The target is an HTH merR-type domain-containing protein from Hyphomicrobiales.

Target sequence: MQFTPGQLRETVGISVETYRHWKRVLPPFADRQGYVAGFSIGDLVAARVLRCLTETFGVRAGHLSELSVAIVRLCNASPWAKLIDRDVVIAPEAQTCRMVGHGTESVRDKPIIICPMSPLMMELGSALKGLLPASEQQQFQFPPVEFSDVRRRAGRSS

Starting binder: MSEADKLIETARKMLKKNRRMARKIKNKRERPPIKALIDLLEILLDAVEKSSSEERRKQQAQEIIFELASLEKYIEKKLKKQR

A model of the two together, with the target as the first chain:
């Protein structure tokens, strides 16, 4: 499943201006010549982690270049079912991250950031439900609204 | 029936099976995230079914089947632990 930049911005909760800044400074979001790549569910999850780091913890996006690559790789490395039982553990001093079983991280000798993945997956599901066609609002008798695919902004053909 | 239609039908059957299995999870903290993921996969499958591209429908249906199979194994593991 692949998503447009507009769908990413809406489901992650970032402005057009924030997204343009990420394209300049974060390798996973940089433009590619030829095709504009679509975003996976793992990319959307990773983007929600990055939003948390920048908005909640005040980390400048320009300082996340290497971490953003690692976070995107981690969020795409496992089936989605395994993400709901995991935490992303970020070590800012070492510029590293890893994925661990939920609630199993115990670190006493240096600062870390722990991002539980289950709430992020649930929030992403809620955001996508509001964005995608409402055909599965199961209590309605109305015909489903067809999803319109607008890929010009991402340049992805599909 | 196209190949994509057969894959979508398979995914629908797997969604129903995953919902039946998830209802057997008694842990109040474990069940809601699993239900939310099943709901997400259903929403995505509905979008895939309405796509006009046969090649994209087939590929995306296969992706959803993979995720449903992985979720089924995860639920089975949780059910074994609660016995």
């Amino acid at each position: 499943m692949q998503f447009t930049p507009g769908q990413l911005r809406e489901t992650v909760g970032i402005s057009v201006e924030t997204y343009r800044h990420w394209k300049r400074v974060l390798p996973p979001f940089a433009d590619r010549q030829g095709y504009v790549a679509g975003f996976s569910i793992g990319d959307l999850v990773a983007a929600r982690v990055l939003r948390c780091l920048t908005e909640t913890f005040g980390v400048r996006a320009g300082h996340l270049s290497e971490l953003s690559v690692a976070i995107v790789r981690l969020c795409n490395a496992s089936p989605w079912a395994k993400l709901i039982d995991r935490d992303v553990v970020i070590a800012p001093e070492a510029q590293t991250c890893r994925m661990v079983g939920h609630g199993t991280e115990s670190v006493r000798d240096k600062p870390i950031i722990i991002c539980p993945m289950s709430p992020l997956m649930m929030e992403l599901g809620s955001a996508l439900k509001g964005l995608l066609p409402a055909s599965e609002q199961q209590q309605f008798q109305f015909p489903p609204v067809e999803f319109s695919d607008v890929r010009r902004r991402a340049g992805r053909s599909s | 029936m196209s190949e994509a239609d057969k894959l979508i039908e398979t995914a629908r059957k797997m969604l129903k099976k995953n919902r039946r299995m998830a209802r057997k999870i008694k842990n109040k903290r474990e069940r809601p995230p699993i239900k939310a993921l099943i709901d997400l996969l259903e929403i995505l499958l509905d979008a895939v079914e309405k796509s006009s591209s046969e090649e994209r429908r087939k590929q995306q249906a296969q992706e959803i089947i993979f995720e449903l199979a992985s979720l089924e194994k995860y639920i089975e593991k949780k059910l074994k632990k609660q016995r």

All structures and binding outcomes here are computed predictions, not measurements.

The first variant makes the edits I43T and S70H, and is predicted to bind tighter than the starting binder. On binder helix 2, T43 keeps isoleucine's contact with target L132 but leaves K129. On helix 3, H70 rests against target P79, as serine does. Binder L40 also gains target G125, so a subtle change in seating may contribute. Both edits carry forward into the parent sequence.

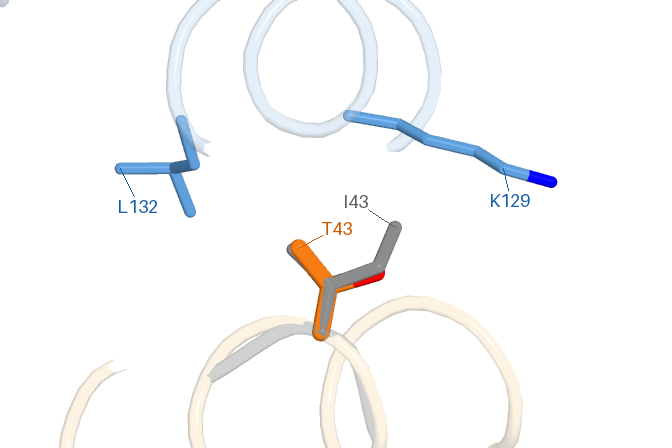
I43T near target K129 and L132, with the old binder overlaid on the new pose, the old side chain gray, the new one orange and target residues blue. In every panel, a dashed line is a polar contact in that particular model; the text follows the consensus of the predictions, so the two can differ.

With L44K and E67A, the modelled interaction is severely undermined. No reliable pose emerges. In the parent sequence, binder L44 sits among target M1, F3, I41 and W80, while binder E67 hydrogen-bonds to W80, including its backbone. Lysine would put a charge in a hydrophobic pocket, and alanine cannot make those bonds; either could be responsible.

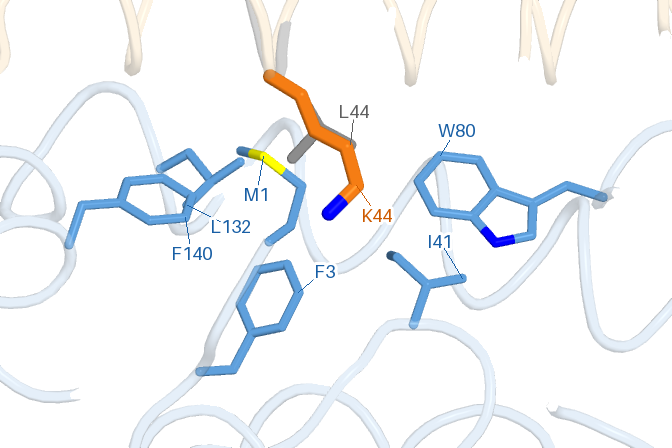
L44K overlaid on the earlier pose, among target M1, F3, I41, W80, L132 and F140.

The L44F and K50T edits reduce predicted affinity. F44 keeps leucine's partners and adds target L128 and L132, while T50 grazes target P133 where lysine has no steady contact. Binder E67 loses a hydrogen bond to target W80. The ring may crowd the pocket despite touching more of it. The parent sequence stays.

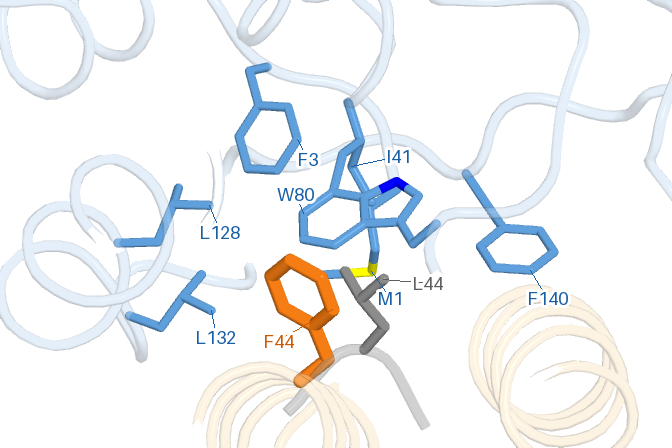
L44F among target M1, F3, I41, W80, L128, L132 and F140.

I34V with S53L seems to leave predicted affinity intact. Either side chain at binder position 34 only brushes target I84, and loop position 53 makes no lasting contact before or after. Both look peripheral, and neither edit is kept.

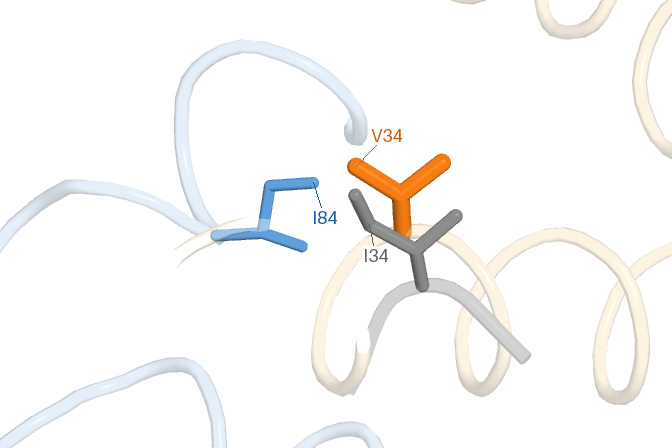
I34V beside target I84.

Q60F with E67L is a large predicted loss for binding. The complex cannot be placed with confidence. In the parent sequence, Q60 lies against target M1 on the same binder helix as E67. Leucine could not replace glutamate's hydrogen bonds to target W80, a plausible cause, though the bulky F60 may share the blame.

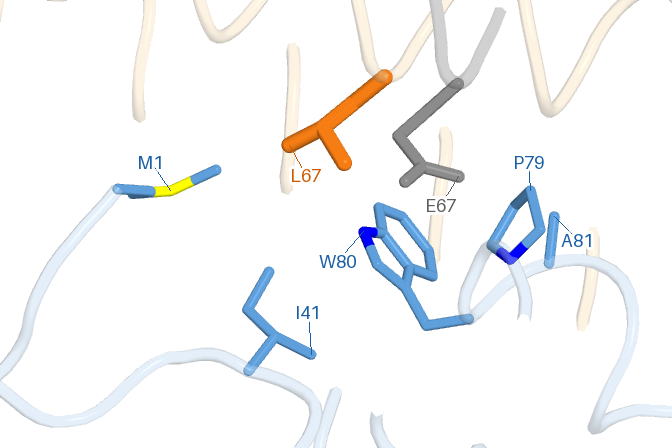
E67L near target M1, I41, P79, W80 and A81.

For L41K with E67R, the computed call is strongly unfavorable. The binder adopts a different pose. K41 has no steady partner, whereas leucine packs against target W80, and R67 ends up near the likewise positive target K129. Losing both holds on W80 probably unseats the binder.

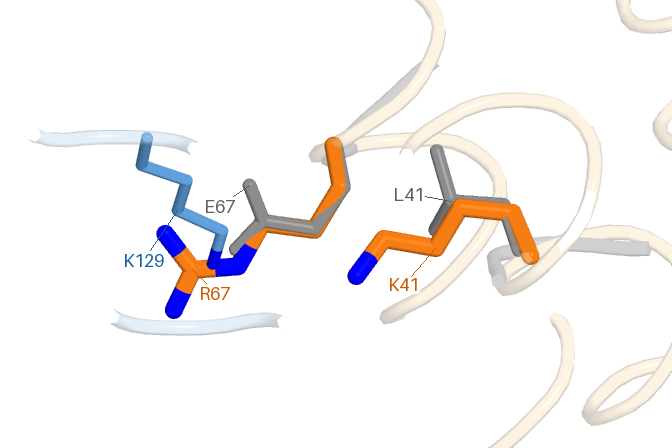
E67R and L41K with target K129, the old binder overlaid on the new pose.

Against the parent sequence, the L40D and Y74T variant is predicted to bind far more weakly. It yields no dependable pose. Binder L40 normally covers target G125 and L128, where aspartate's charge would be poorly accommodated. Threonine is probably too short to span target I84 and D85 as Y74 does.

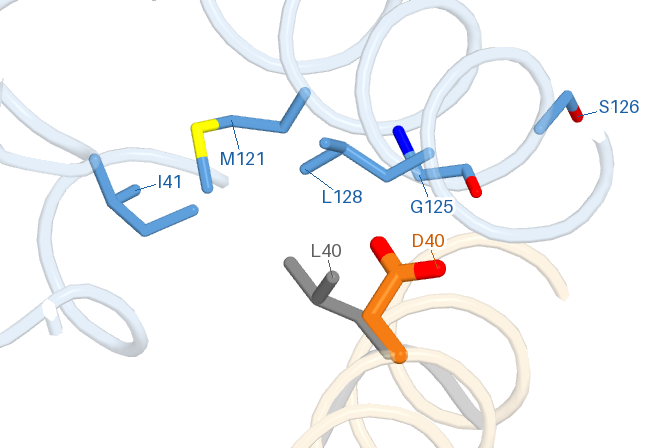
L40D overlaid on the earlier pose, near target I41, M121, G125, S126 and L128.

With L40M and E67Q, the modelled interaction is reinforced. The longer, flexible M40 keeps target G125 and L128 and reaches W80 and L124. Q67 gives up target P79 and one hydrogen bond, but still packs against W80 and bonds to its backbone, suggesting that the negative charge is dispensable. Binder L44 loses target F3. The edits cannot be credited separately, and both join the parent sequence.

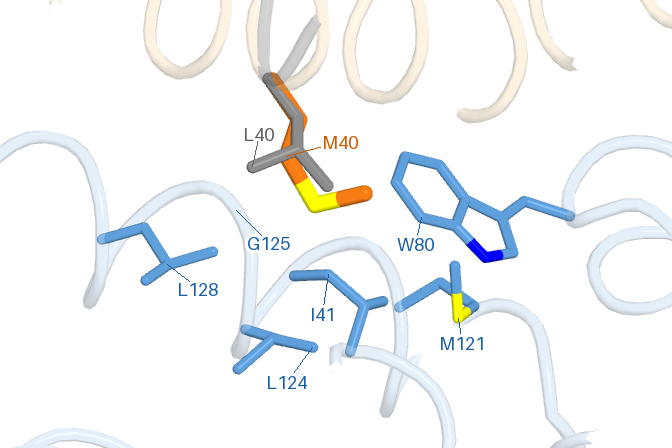
L40M among target I41, W80, M121, L124, G125 and L128.

The I34Y and Q67L edits sharply reduce predicted affinity. No trustworthy pose is found. Tyrosine adds bulk at a binder position that only skims target I84, and leucine again removes the side chain that bonds to the target's W80 backbone. That recurrence points toward position 67, without clearing Y34.

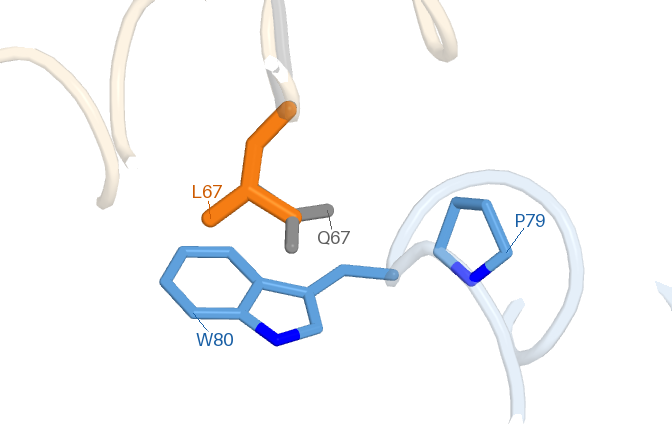
Q67L overlaid on the earlier pose, beside target P79 and W80.

L37M with A47L seems to enhance predicted affinity. M37 keeps target W80 and I84 and trades A81 for M121. L47 reaches target L131 and L132, where alanine has no steady contact. Binder M40 also gains target M121, and T43 gains L128 and K129, although Y74 leaves A81. Broader hydrophobic coverage by helix 2 is the likely benefit. Both edits enter the parent sequence.

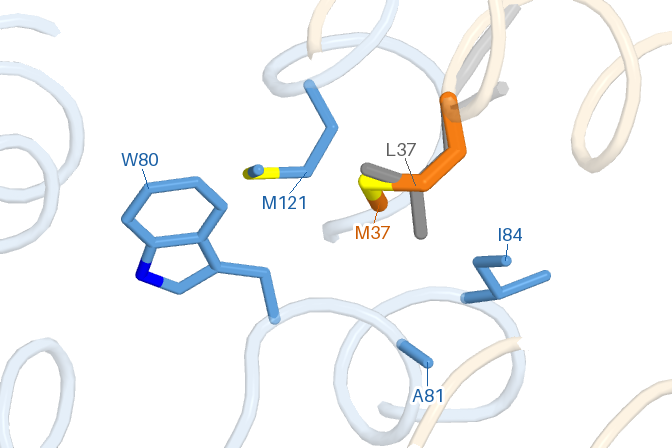
L37M among target W80, A81, I84 and M121.

E63W with Y74I is a heavy predicted loss for binding. On helix 3, W63 touches target I41 and W80 but lacks glutamate's hydrogen bond to the M1 backbone. I74 meets target K82, abandoning tyrosine's packing on I84 and its bond to D85. Binder L41 and L44 both lose target W80, suggesting that the core is displaced.

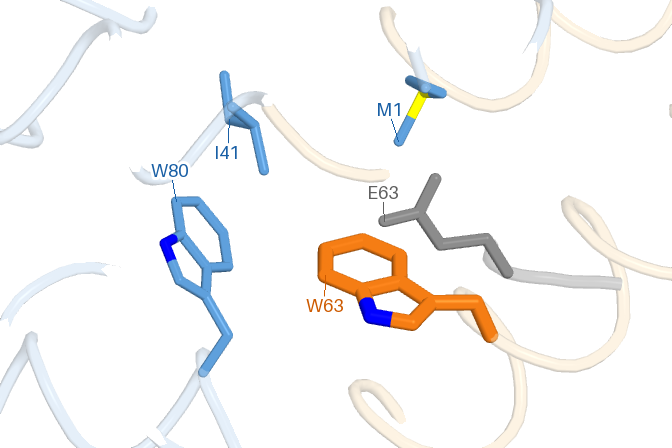
E63W near target M1, I41 and W80.

The computed call on A36D with Q67V is strongly unfavorable. D36 still touches target M122, now setting a charge against a nonpolar side chain. V67 packs against target W80 and A81 without the backbone hydrogen bond, and the salt bridge from binder K78 to target D85 disappears. New contacts from binder M37 and M40 evidently do not compensate.

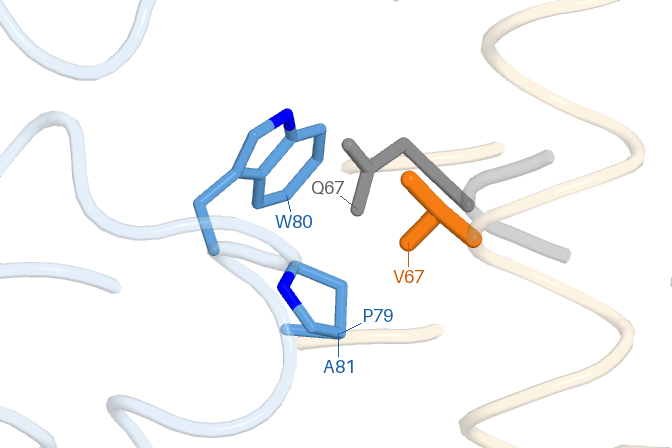
Q67V near target P79, W80 and A81.

The E42I and K50I variant is predicted to bind about as well as the parent sequence. Binder position 42 has no steady partner either way. I50 keeps target P133 but forfeits lysine's salt bridge to E136, which therefore seems to contribute little. Neither edit is retained.

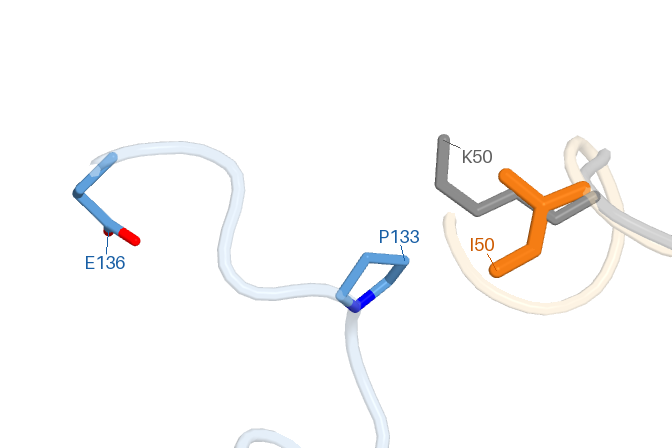
K50I beside target P133 and E136.

With M37L and H70E, the modelled interaction is essentially undisturbed. L37 swaps target M121 back for A81, and E70 rests on target P79 as histidine does. Both binder positions appear tolerant, hinting that A47L supplies more of the earlier gain than L37M. The parent sequence is unchanged.

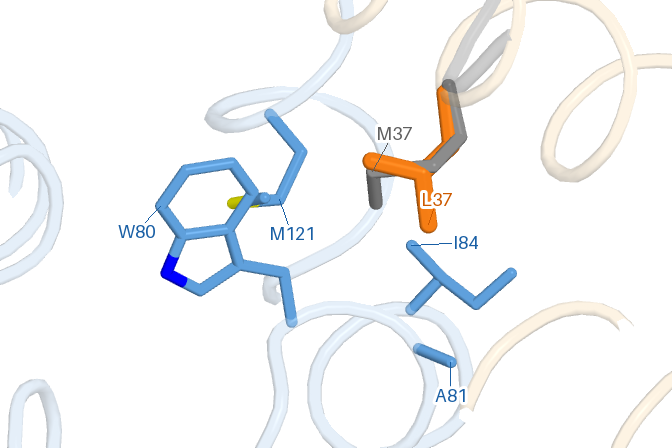
M37L among target W80, A81, I84 and M121.

The E42I and E63F edits greatly reduce predicted affinity. I42 again stays clear of the target and is tolerated alongside K50I, so F63 is the likely cause. It preserves packing against target W80 but, like tryptophan, loses the hydrogen bond to the M1 backbone.

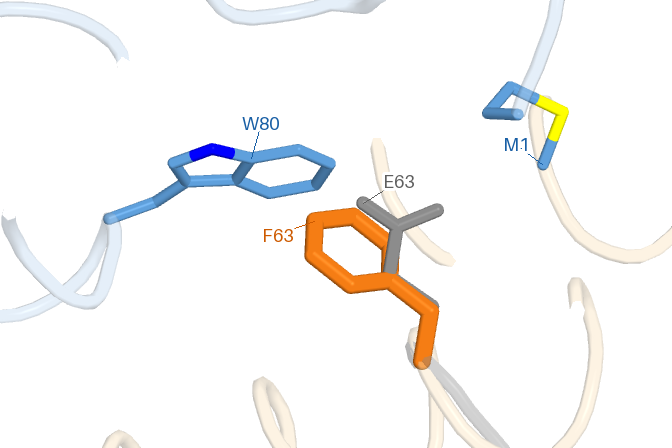
E63F beside target M1 and W80.

E42D with D46E seems to leave predicted affinity intact. Binder position 42 remains uninvolved. D46 lies near the similarly negative target E136, whereas the longer E46 packs against L132. Any relief of repulsion is apparently too small to matter, and the edits are dropped.

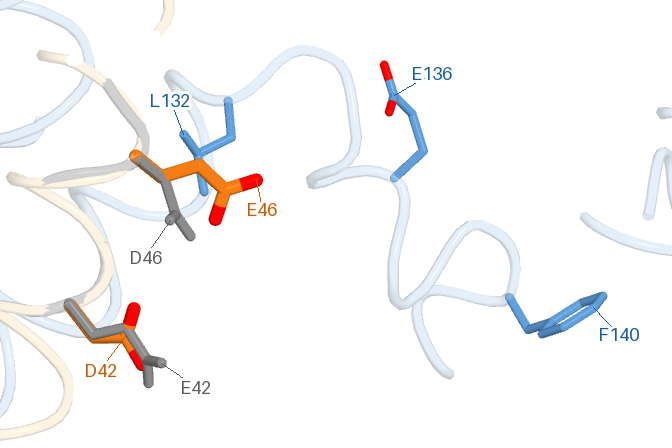
D46E and E42D, with target L132, E136 and F140.

E42D with L71G is a large predicted loss for binding. Since D42 is tolerated in the preceding variant, suspicion falls on G71, which only grazes target A81 where leucine packs against it. Binder M37 and E63 lose target W80, and M40 loses M121. Glycine probably leaves a cavity and may also loosen helix 3.

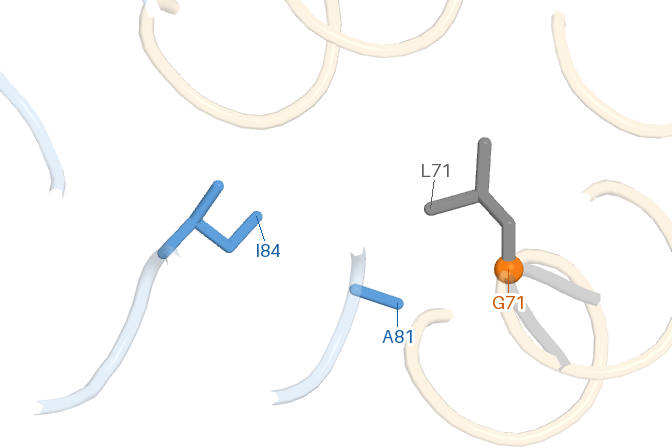
L71G near target A81 and I84.

The best design is thus the parent sequence carrying L37M, L40M, I43T, A47L, E67Q and S70H. It has a confidently modelled interface and is predicted to bind far better than the starting binder.

Final binder: MSEADKLIETARKMLKKNRRMARKIKNKRERPPIKAMIDMLETLLDLVEKSSSEERRKQQAQEIIFQLAHLEKYIEKKLKKQR

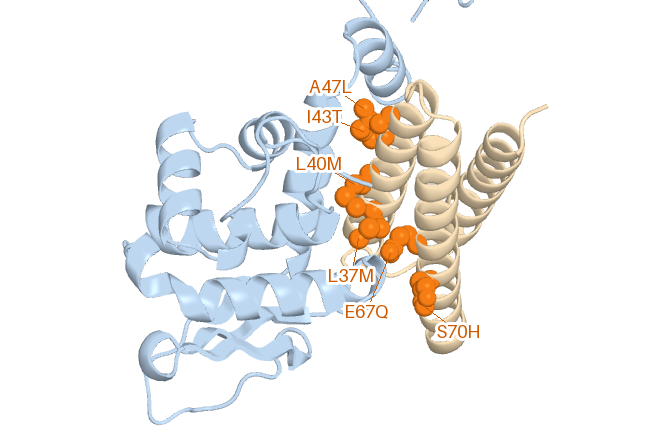
The final complex, with the target pale blue, the binder pale orange and side chains that differ from the start as orange spheres.

The predictions favor a hydrophobic face on binder helix 2, wrapped around target W80 and extending along the helix from M121 to L132. That means leucine or methionine at binder position 37, methionine at 40, and leucine at 41, 44 and 47. On helix 3, they favor side chains that hydrogen-bond to the target backbone: glutamate at 63 for M1, and glutamine or glutamate at 67 for W80. Binder L71 covers target A81, while Y74 packs against I84 and joins K78 in engaging D85. Binder positions 42, 46, 50, 53 and 70 accept some variation.

Although the evidence comes from paired edits, the predictions argue against charges at binder positions 36, 40, 41 and 44, and against aromatic bulk at 44 and 63. They also disfavor shrinking 71 or 74, and above all trading the backbone hydrogen bonds at 63 and 67 for nonpolar packing.